The starting design was a nanobody against an Actinomycetota mycothiol-dependent enzyme of the maleylpyruvate isomerase family, lying across helices and loops with all three CDRs engaged.

Target: MNRADLQDAVADERMALADLLQTLTPEQLNTWSLCASWKVPAVAAHLTTLFNVSMPGMTVRIARNRFSFGRAVEQLTAELAQRPIEQIAEQLRANARNSKHPPTLPLAPLTDLIVHGEDIRRPLGLVREIPFERVSAAMEFVTGGRAVGFVPANRIRGLRFMATDGDGIWGSGQIVHGPALSLLLGALGRRVAFADLGGSVEVLSARLETKVARIA

Starting nanobody: QVQLVESGGGSVQAGGSLRLSCAASGYTDIILYDGWFRQAPGKEREGVAALLRLGGSAYYADSVKGRFTVSLDNAKNTVYLQMNSLKPEDTALYYCAAVDAFFYPSFPDDDWHYWGQGTQVTVSA

Predicted structure:
Amino acid sequence: MNRADLQDAVADERMALADLLQTLTPEQLNTWSLCASWKVPAVAAHLTTLFNVSMPGMTVRIARNRFSFGRAVEQLTAELAQRPIEQIAEQLRANARNSKHPPTLPLAPLTDLIVHGEDIRRPLGLVREIPFERVSAAMEFVTGGRAVGFVPANRIRGLRFMATDGDGIWGSGQIVHGPALSLLLGALGRRVAFADLGGSVEVLSARLETKVARIA
Amino acid sequence: QVQLVESGGGSVQAGGSLRLSCAASGYTDIILYDGWFRQAPGKEREGVAALLRLGGSAYYADSVKGRFTVSLDNAKNTVYLQMNSLKPEDTALYYCAAVDAFFYPSFPDDDWHYWGQGTQVTVSA
């Protein structure tokens, strides 16, 4: 995926999520996401962190949270999640084409949007048809060995993910097959996706039992 | 993929100085943050300093602010902790740590990714 296609894909995913958030009822906004400690608004707010803190500002936050990244993220997300959902949605919309990304990881924003979009949609029973090429790019990123912050290497080691809804094969080893989106969610620790998967799914399940991951 | 090795620990009298080094090897171009931590006997490990490689911003625990300085030698891929005006309460096993270029907030179990084995600092009264 080239740079222009990536920027367009990120914009589309941000706009789709912003549109969705503005349609949610108070009951839907009070629903737990696939992220164990976050309700729907917190996941949405988390996706705005890139727009709400500078790298030096985040460094100060980490230091003030006993030098813990996890605590700093939880604190920032909790602050941003207090905003009205309409403000969160508008910030996603206003930043749809914002190309900011973690250094050396240009695919991280797209992957984050796809996965956290599903963290919201699946508990609500909602479906988004995501273009296969976007899911494929996220799978390449997650299985490529440079996505250390998205997936523990030992979770996917020795597994070969084979898409059933498009031409995609990622990783090597024991075969796990299914829809590419379900492969992505399963690789990132979302148990709900396992129902859509076949092959060596028990390997993924067993690896999750040793540590519960909120997101990946 | 990243290995960290500390050196420069030792014994010193109160008021003295030491300089710790943390040599990084492997895929070090992905390092976003360097950090120093310490653990005194019977206590939990605590953060001492953090350095953002991009832009060189450094941040310190209140207990060491003004006395300790963290710096990076990019050419040697080595992070330093200059410790001045040392006190007996600074006695601890000191660890360097690093976070790769992605500390994306979606991973609350993702704290510091790489750790050295530690170097002992002992400050006598």
């Amino acid at each position: 995926m080239n740079r222009a296609d990536l920027q367009d894909a990120v914009a589309d995913e941000r706009m789709a999520l912003a549109d969705l958030l503005q349609t949610l009822t108070p009951e839907q906004l009070n629903t737990w996401s696939l992220c164990a400690s976050w309700k729907v608004p917190a996941v949405a707010a988390h996706l705005t962190t890139l727009f709400n803190v500078s790298m030096p500002g985040m460094t100060v936050r980490i230091a003030r949270n006993r030098f813990s990244f996890g605590r700093a993220v939880e604190q920032l997300t909790a602050e941003l999640a207090q905003r009205p959902i309409e403000q969160i949605a508008e910030q996603l919309r206003a930043n749809a084409r914002n190309s900011k990304h973690p250094p050396t990881l240009p695919l991280a924003p797209l992957t984050d949007l796809i996965v956290h979009g599903e963290d919201i949609r699946r508990p609500l029973g909602l479906v988004r048809e995501i273009p296969f090429e976007r899911v494929s790019a996220a799978m390449e990123f997650v299985t490529g060995g440079r996505a250390v912050g998205f997936v523990p290497a030992n979770r996917i080691r020795g597994l070969r993910f084979m898409a059933t809804d498009g031409d995609g094969i990622w990783g090597s080893g024991q075969i796990v097959h299914g829809p590419a989106l379900s492969l992505l969610l399963g690789a990132l620790g979302r148990r709900v996706a396992f129902a859509d998967l076949g092959g060596s799914v028990e390997v993924l399940s067993a690896r999750l039992e040793t540590k519960v991951a909120r997101i990946a | 993929q990243v290995q960290l090795v500390e050196s420069g620990g030792g014994s010193v009298q109160a008021g003295g100085s030491l300089r710790l080094s943390c040599a990084a090897s492997g895929y070090t171009d992905i390092i976003l943050y360097d950090g120093w931590f310490r653990q005194a006997p019977g206590k939990e490990r605590e953060g001492v300093a953090a350095l953002l490689r991009l832009g060189g911003s450094a941040y310190y625990a209140d207990s060491v602010k003004g006395r300790f300085t963290v710096s990076l030698d990019n050419a040697k891929n080595t992070v330093y902790l200059q410790m001045n005006s040392l006190k007996p309460e600074d006695t601890a096993l000191y660890y360097c740590a690093a976070v790769d270029a992605f500390f994306y907030p979606s991973f609350p179990d993702d704290d510091w990714h790489y750790w050295g084995q530690g170097t002992q600092v002992t400050v006598s009264a």

With each chain numbered sequentially, binder L32, Y33, L52, Y59 and F103 covered the target helix around M55 and T59, while binder F37, A50, V99 and W112 gathered around target F67 and F69. CDR3 also reached target P102, D112 and F150. All structures and effects on binding described here were computed, and none was tested experimentally. Each step mutated the best design so far, the parent.

## Step 1: L52F, F103N, D109Q

Binder L52 had rested on target M55 and P56, F103 on target M55, M58 and F69, and D109 only grazed the surface. The three mutations were predicted to weaken binding greatly. The pose moved, F52 kept only target M55, and N103 merely brushed target G149. Pulling an aromatic ring out of a hydrophobic patch was a plausible cause, though not an isolated one.

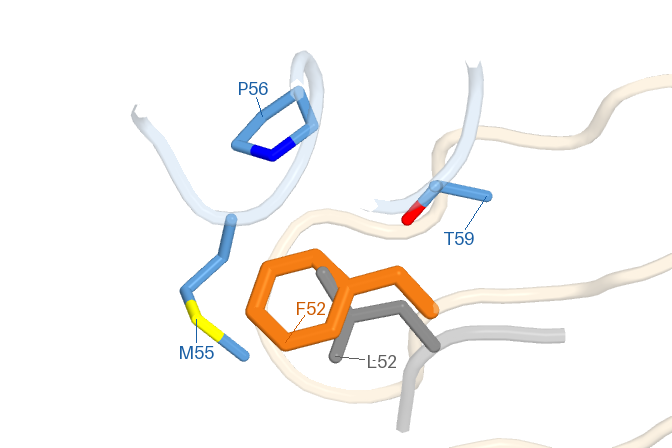
L52F beside target M55, P56 and T59, with the old side chain gray, the new orange and target residues blue. Only one of the repeated predictions is pictured each time, with dashes for its possible hydrogen bonds; the text goes by what most predictions agree on, which may be fewer bonds.

## Step 2: Y104K, P105Y, W112M

Binder Y104 had contacted target L50, P102, D112 and F150; P105 met target H46 and V73; W112 held target F67 and F69. The calculation strongly disfavored this set. No reliable pose emerged, so contacts could not explain why.

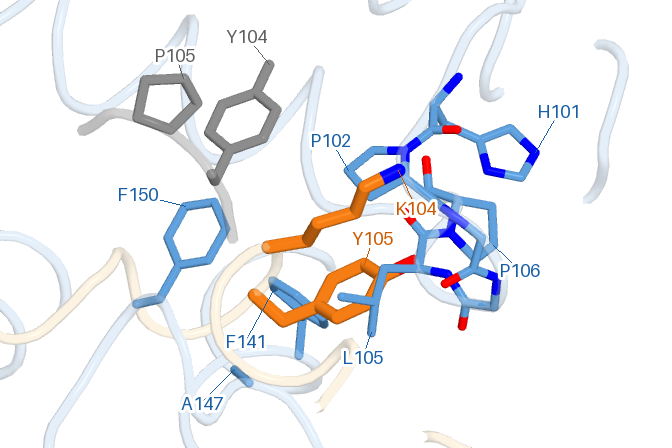
P105Y and Y104K, overlaid on the parent's pose, near target P102, L105 and F150.

## Step 3: A50M, P108Q, W112Y

Binder A50 had touched target F67, P108 skimmed target G70, and W112 hydrogen-bonded to the target F67 backbone while leaning on F69. By the model, this variant was much less likely to bind. M50 added target T59 and I62, but Y112, though keeping the hydrogen bond, lost target F69. Packing on target P56 and F150 also slipped, perhaps outweighing the gains.

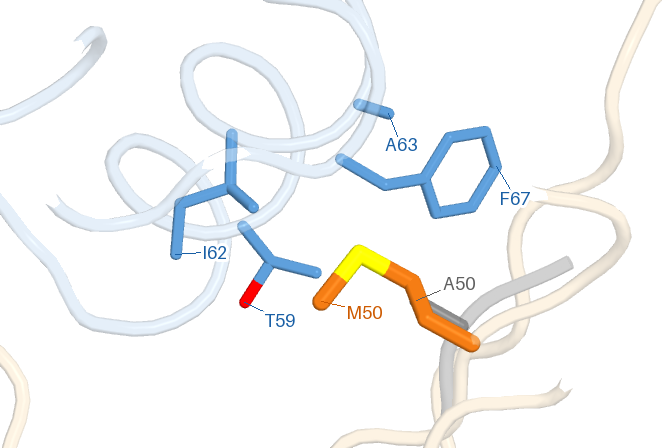
A50M among target T59, I62, A63 and F67.

## Step 4: L52M

Only the leucine against target M55 and P56 changed. Binding was predicted to weaken. Methionine kept both neighbors, but the pose shifted and binder F107 left target F150, suggesting that side-chain shape here influenced how CDR3 sat.

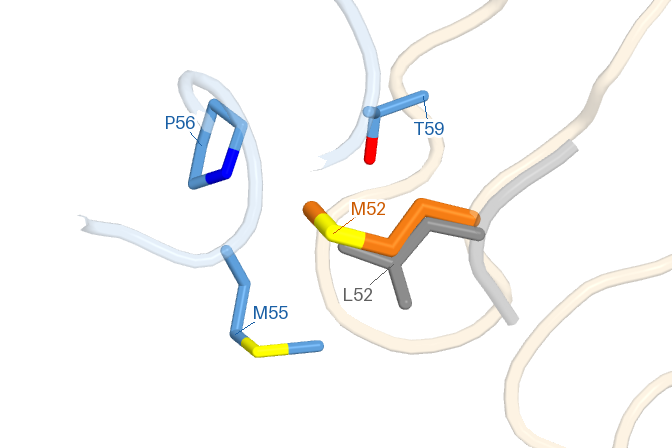
L52M with target M55, P56 and T59.

## Step 5: L52V, S106G, F107K

Binder L52 still lay on target M55 and P56, S106 hydrogen-bonded to target D112, and F107 covered target G149 and F150. The calculation favored these mutations, and the variant replaced the starting design as parent. V52 met target M55 and T59, while G106 and K107 made little contact. In the altered pose, binder Y27 reached target G145 and binder D29 made a backbone hydrogen bond to target T104. The gain may have come from this reseating, despite contacts lost elsewhere.

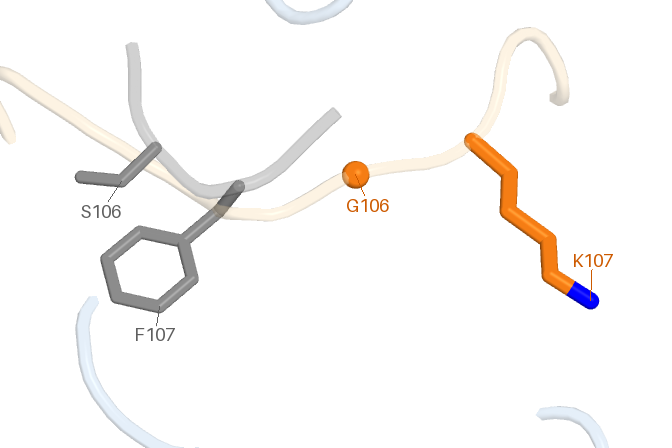
F107K and S106G, with the old binder overlaid on the new pose.

## Step 6: P105Y

Binder P105 now had no consistent partner. Tyrosine left predicted binding essentially unchanged and was not kept. Its ring settled among target L50, P102, A108, P109, D112 and F150 as the pose moved; the contacts did not explain why so much packing brought no benefit.

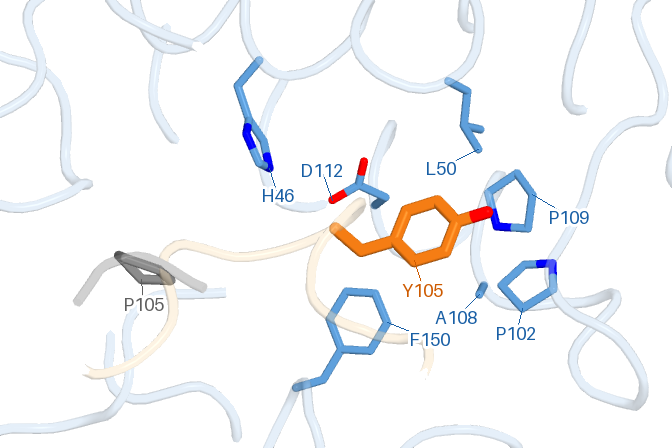
P105Y near target L50, P102, D112 and F150, with the old binder overlaid on the new pose.

## Step 7: Y33L, V52L, V99L, P105Y

Binder Y33 had touched target M55, M58 and F69, V52 target M55 and T59, and V99 target F69, while P105 remained unengaged. Together the mutations were predicted to strengthen binding, and all were carried forward. L33 met target T59, L52 regained target P56, L99 kept target F69, and Y105 lay against target P102, A108, D112 and F150. The pose shifted, bringing binder F103 onto target M55 and binder Y104 onto target L50. Shrinking residue 33 possibly made room for CDR3, but no single mutation could be credited.

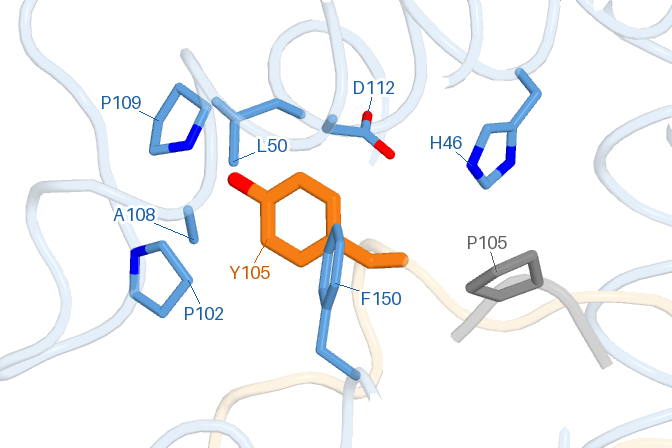
P105Y near target P102, A108, D112 and F150, with the old binder superimposed on the new pose.

## Step 8: F103Y

Binder F103 had nestled against target M55, M58 and F69. The calculation was indifferent to the added hydroxyl, and phenylalanine stayed. Y103 held both methionines but lost target F69, a loss perhaps offset by new binder contacts with target G145 and R146.

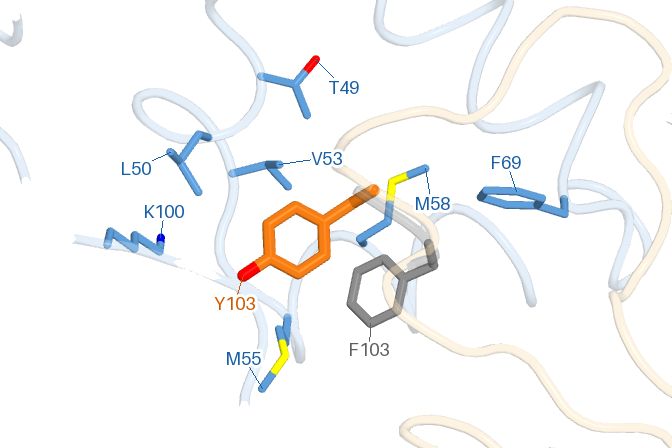
F103Y among target L50, V53, M55, M58 and F69.

## Step 9: L52V, L54D, L99M, Y105I

Binder L52 had contacted target M55 and P56, L54 grazed target M55, L99 met target F69, and Y105 spanned target P102, A108, D112 and F150. The model made this variant less likely to bind. V52 traded target P56 for T59, D54 found no lasting partner, and M99 kept target F69. I105 reached only target D112 and F150, so reduced coverage may have contributed.

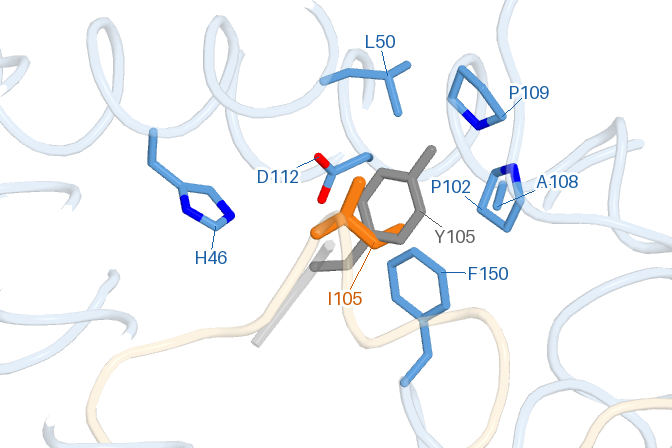
Y105I beside target P102, A108, D112 and F150.

## Step 10: I30Y, L32W, K107R, D110E

Binder I30 had brushed target T104 and R146, and L32 touched target M55. Binder K107 lay on target C35 and W38, near the like-charged R190, and binder D110 held target F69 and G70. Predicted binding stayed about level, and the parent was retained. W32 added target M58, while Y30 and R107 made only glancing contacts. E110 preserved the hydrogen bond to target G70, presumably because it joined backbones.

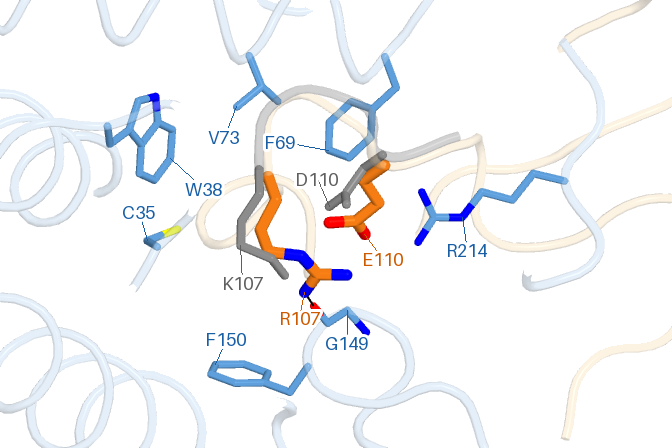
K107R and D110E with target C35, W38, F69 and F150.

## Step 11: L33Q, L99R, P108N

Binder L33 had rested on target T59, L99 on target F69, and P108 on target W38 and E74. These mutations were heavily disfavored by the calculation. The nanobody could not be placed with confidence, possibly because polar or charged groups had replaced nonpolar packing surfaces.

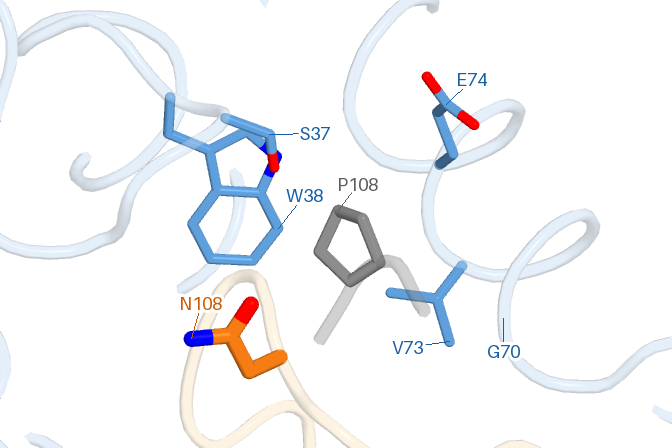
P108N, overlaid on the parent's pose, near target W38, V73 and E74.

## Step 12: Y114V

Binder Y114 had leaned on target V148. Valine was predicted to strengthen binding, and this variant became the parent. V114 kept that contact, while binder Q1 and D29 gained backbone hydrogen bonds to target G145 and T104, and binder Y27 reached target R146. Although some packing was lost elsewhere, the smaller side chain may have let this edge settle closer.

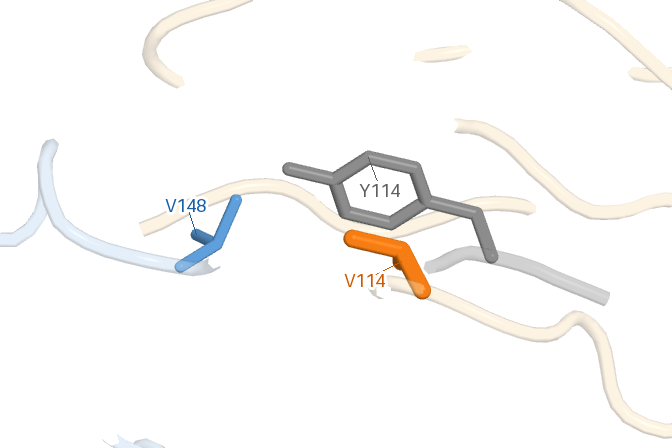
Y114V next to target V148.

## Step 13: D29N, A50G, A101P, F103L

Binder D29 had bonded to target T104 and formed a salt bridge with target R146. Binder A50 touched target F67, A101 target P103, and F103 target M55, M58, I62 and F69. The calculation disfavored the combination. N29 lost the salt bridge and hydrogen bond, and G50 scarcely reached target F67. In a shifted pose, P101 took over the methionines and L103 moved to target P102, L105 and F150. Lost charge and rearranged packing could both have mattered.

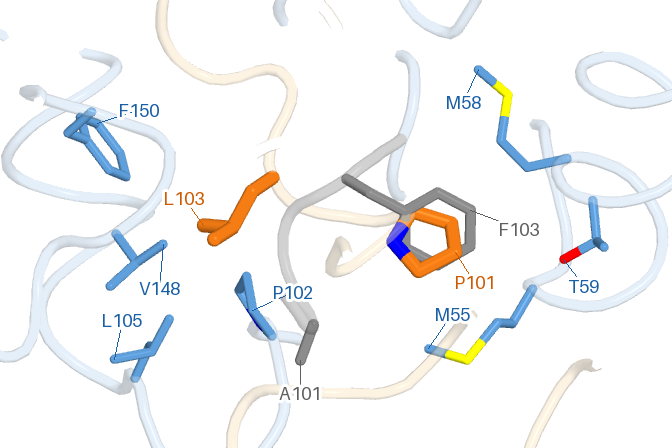
F103L and A101P with target M55, M58, P102, L105 and F150.

## Step 14: L52V, F102W, Y105R, V114P

Binder L52 had touched target P56, F102 target P102, A108, D112 and F150, Y105 target H46 and L50, and V114 target V148. Binding was predicted to weaken sharply. The pose changed: V52 moved to target T59, W102 and R105 both lay on target G149 and F150, and P114 disengaged. Displacing CDR3 from its seats probably contributed.

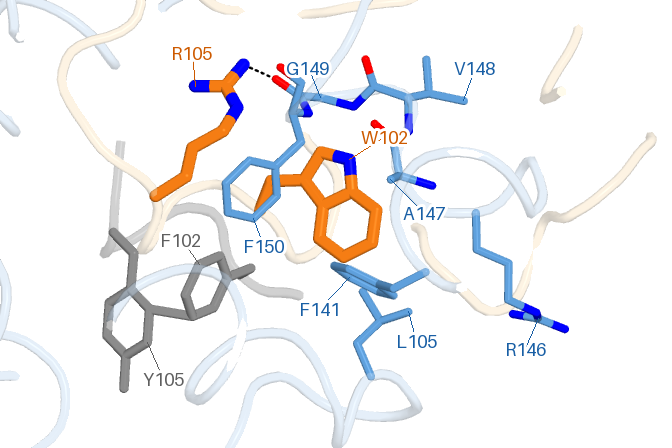
F102W and Y105R near target A147, V148, G149 and F150.

## The resulting design and the target's preferences

The best design came from step 12, carrying Y33L, V99L, P105Y, S106G, F107K and Y114V. By the model, it was far more likely to bind than the start, with a confidently placed interface.

Final nanobody: QVQLVESGGGSVQAGGSLRLSCAASGYTDIILLDGWFRQAPGKEREGVAALLRLGGSAYYADSVKGRFTVSLDNAKNTVYLQMNSLKPEDTALYYCAALDAFFYYGKPDDDWHVWGQGTQVTVSA

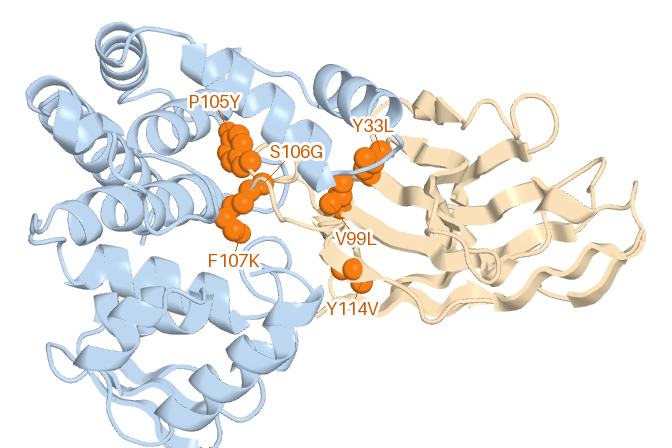
The final complex, with the target pale blue, the binder pale orange and side chains differing from the start as orange spheres.

The predictions favored an aromatic CDR3 core: binder F102 against target P102 and F150, phenylalanine or tyrosine at 103 against target M55 and M58, and binder Y104 and Y105 against target L50. Around it, they favored binder leucines at 33, 52 and 99 on target T59, P56 and F69, and a compact valine at 114 on target V148. Polar anchors included the acidic binder D29 opposite target R146, and hydrogen bonds to the target backbone at F67, G70, G145 and G149.

The predictions argued against methionine at binder 52, and against sets that put polar or charged side chains at binder 33, 99 or 103 to 105, although those mutations were never tried alone. Extra contacts by themselves did not ensure better predicted binding.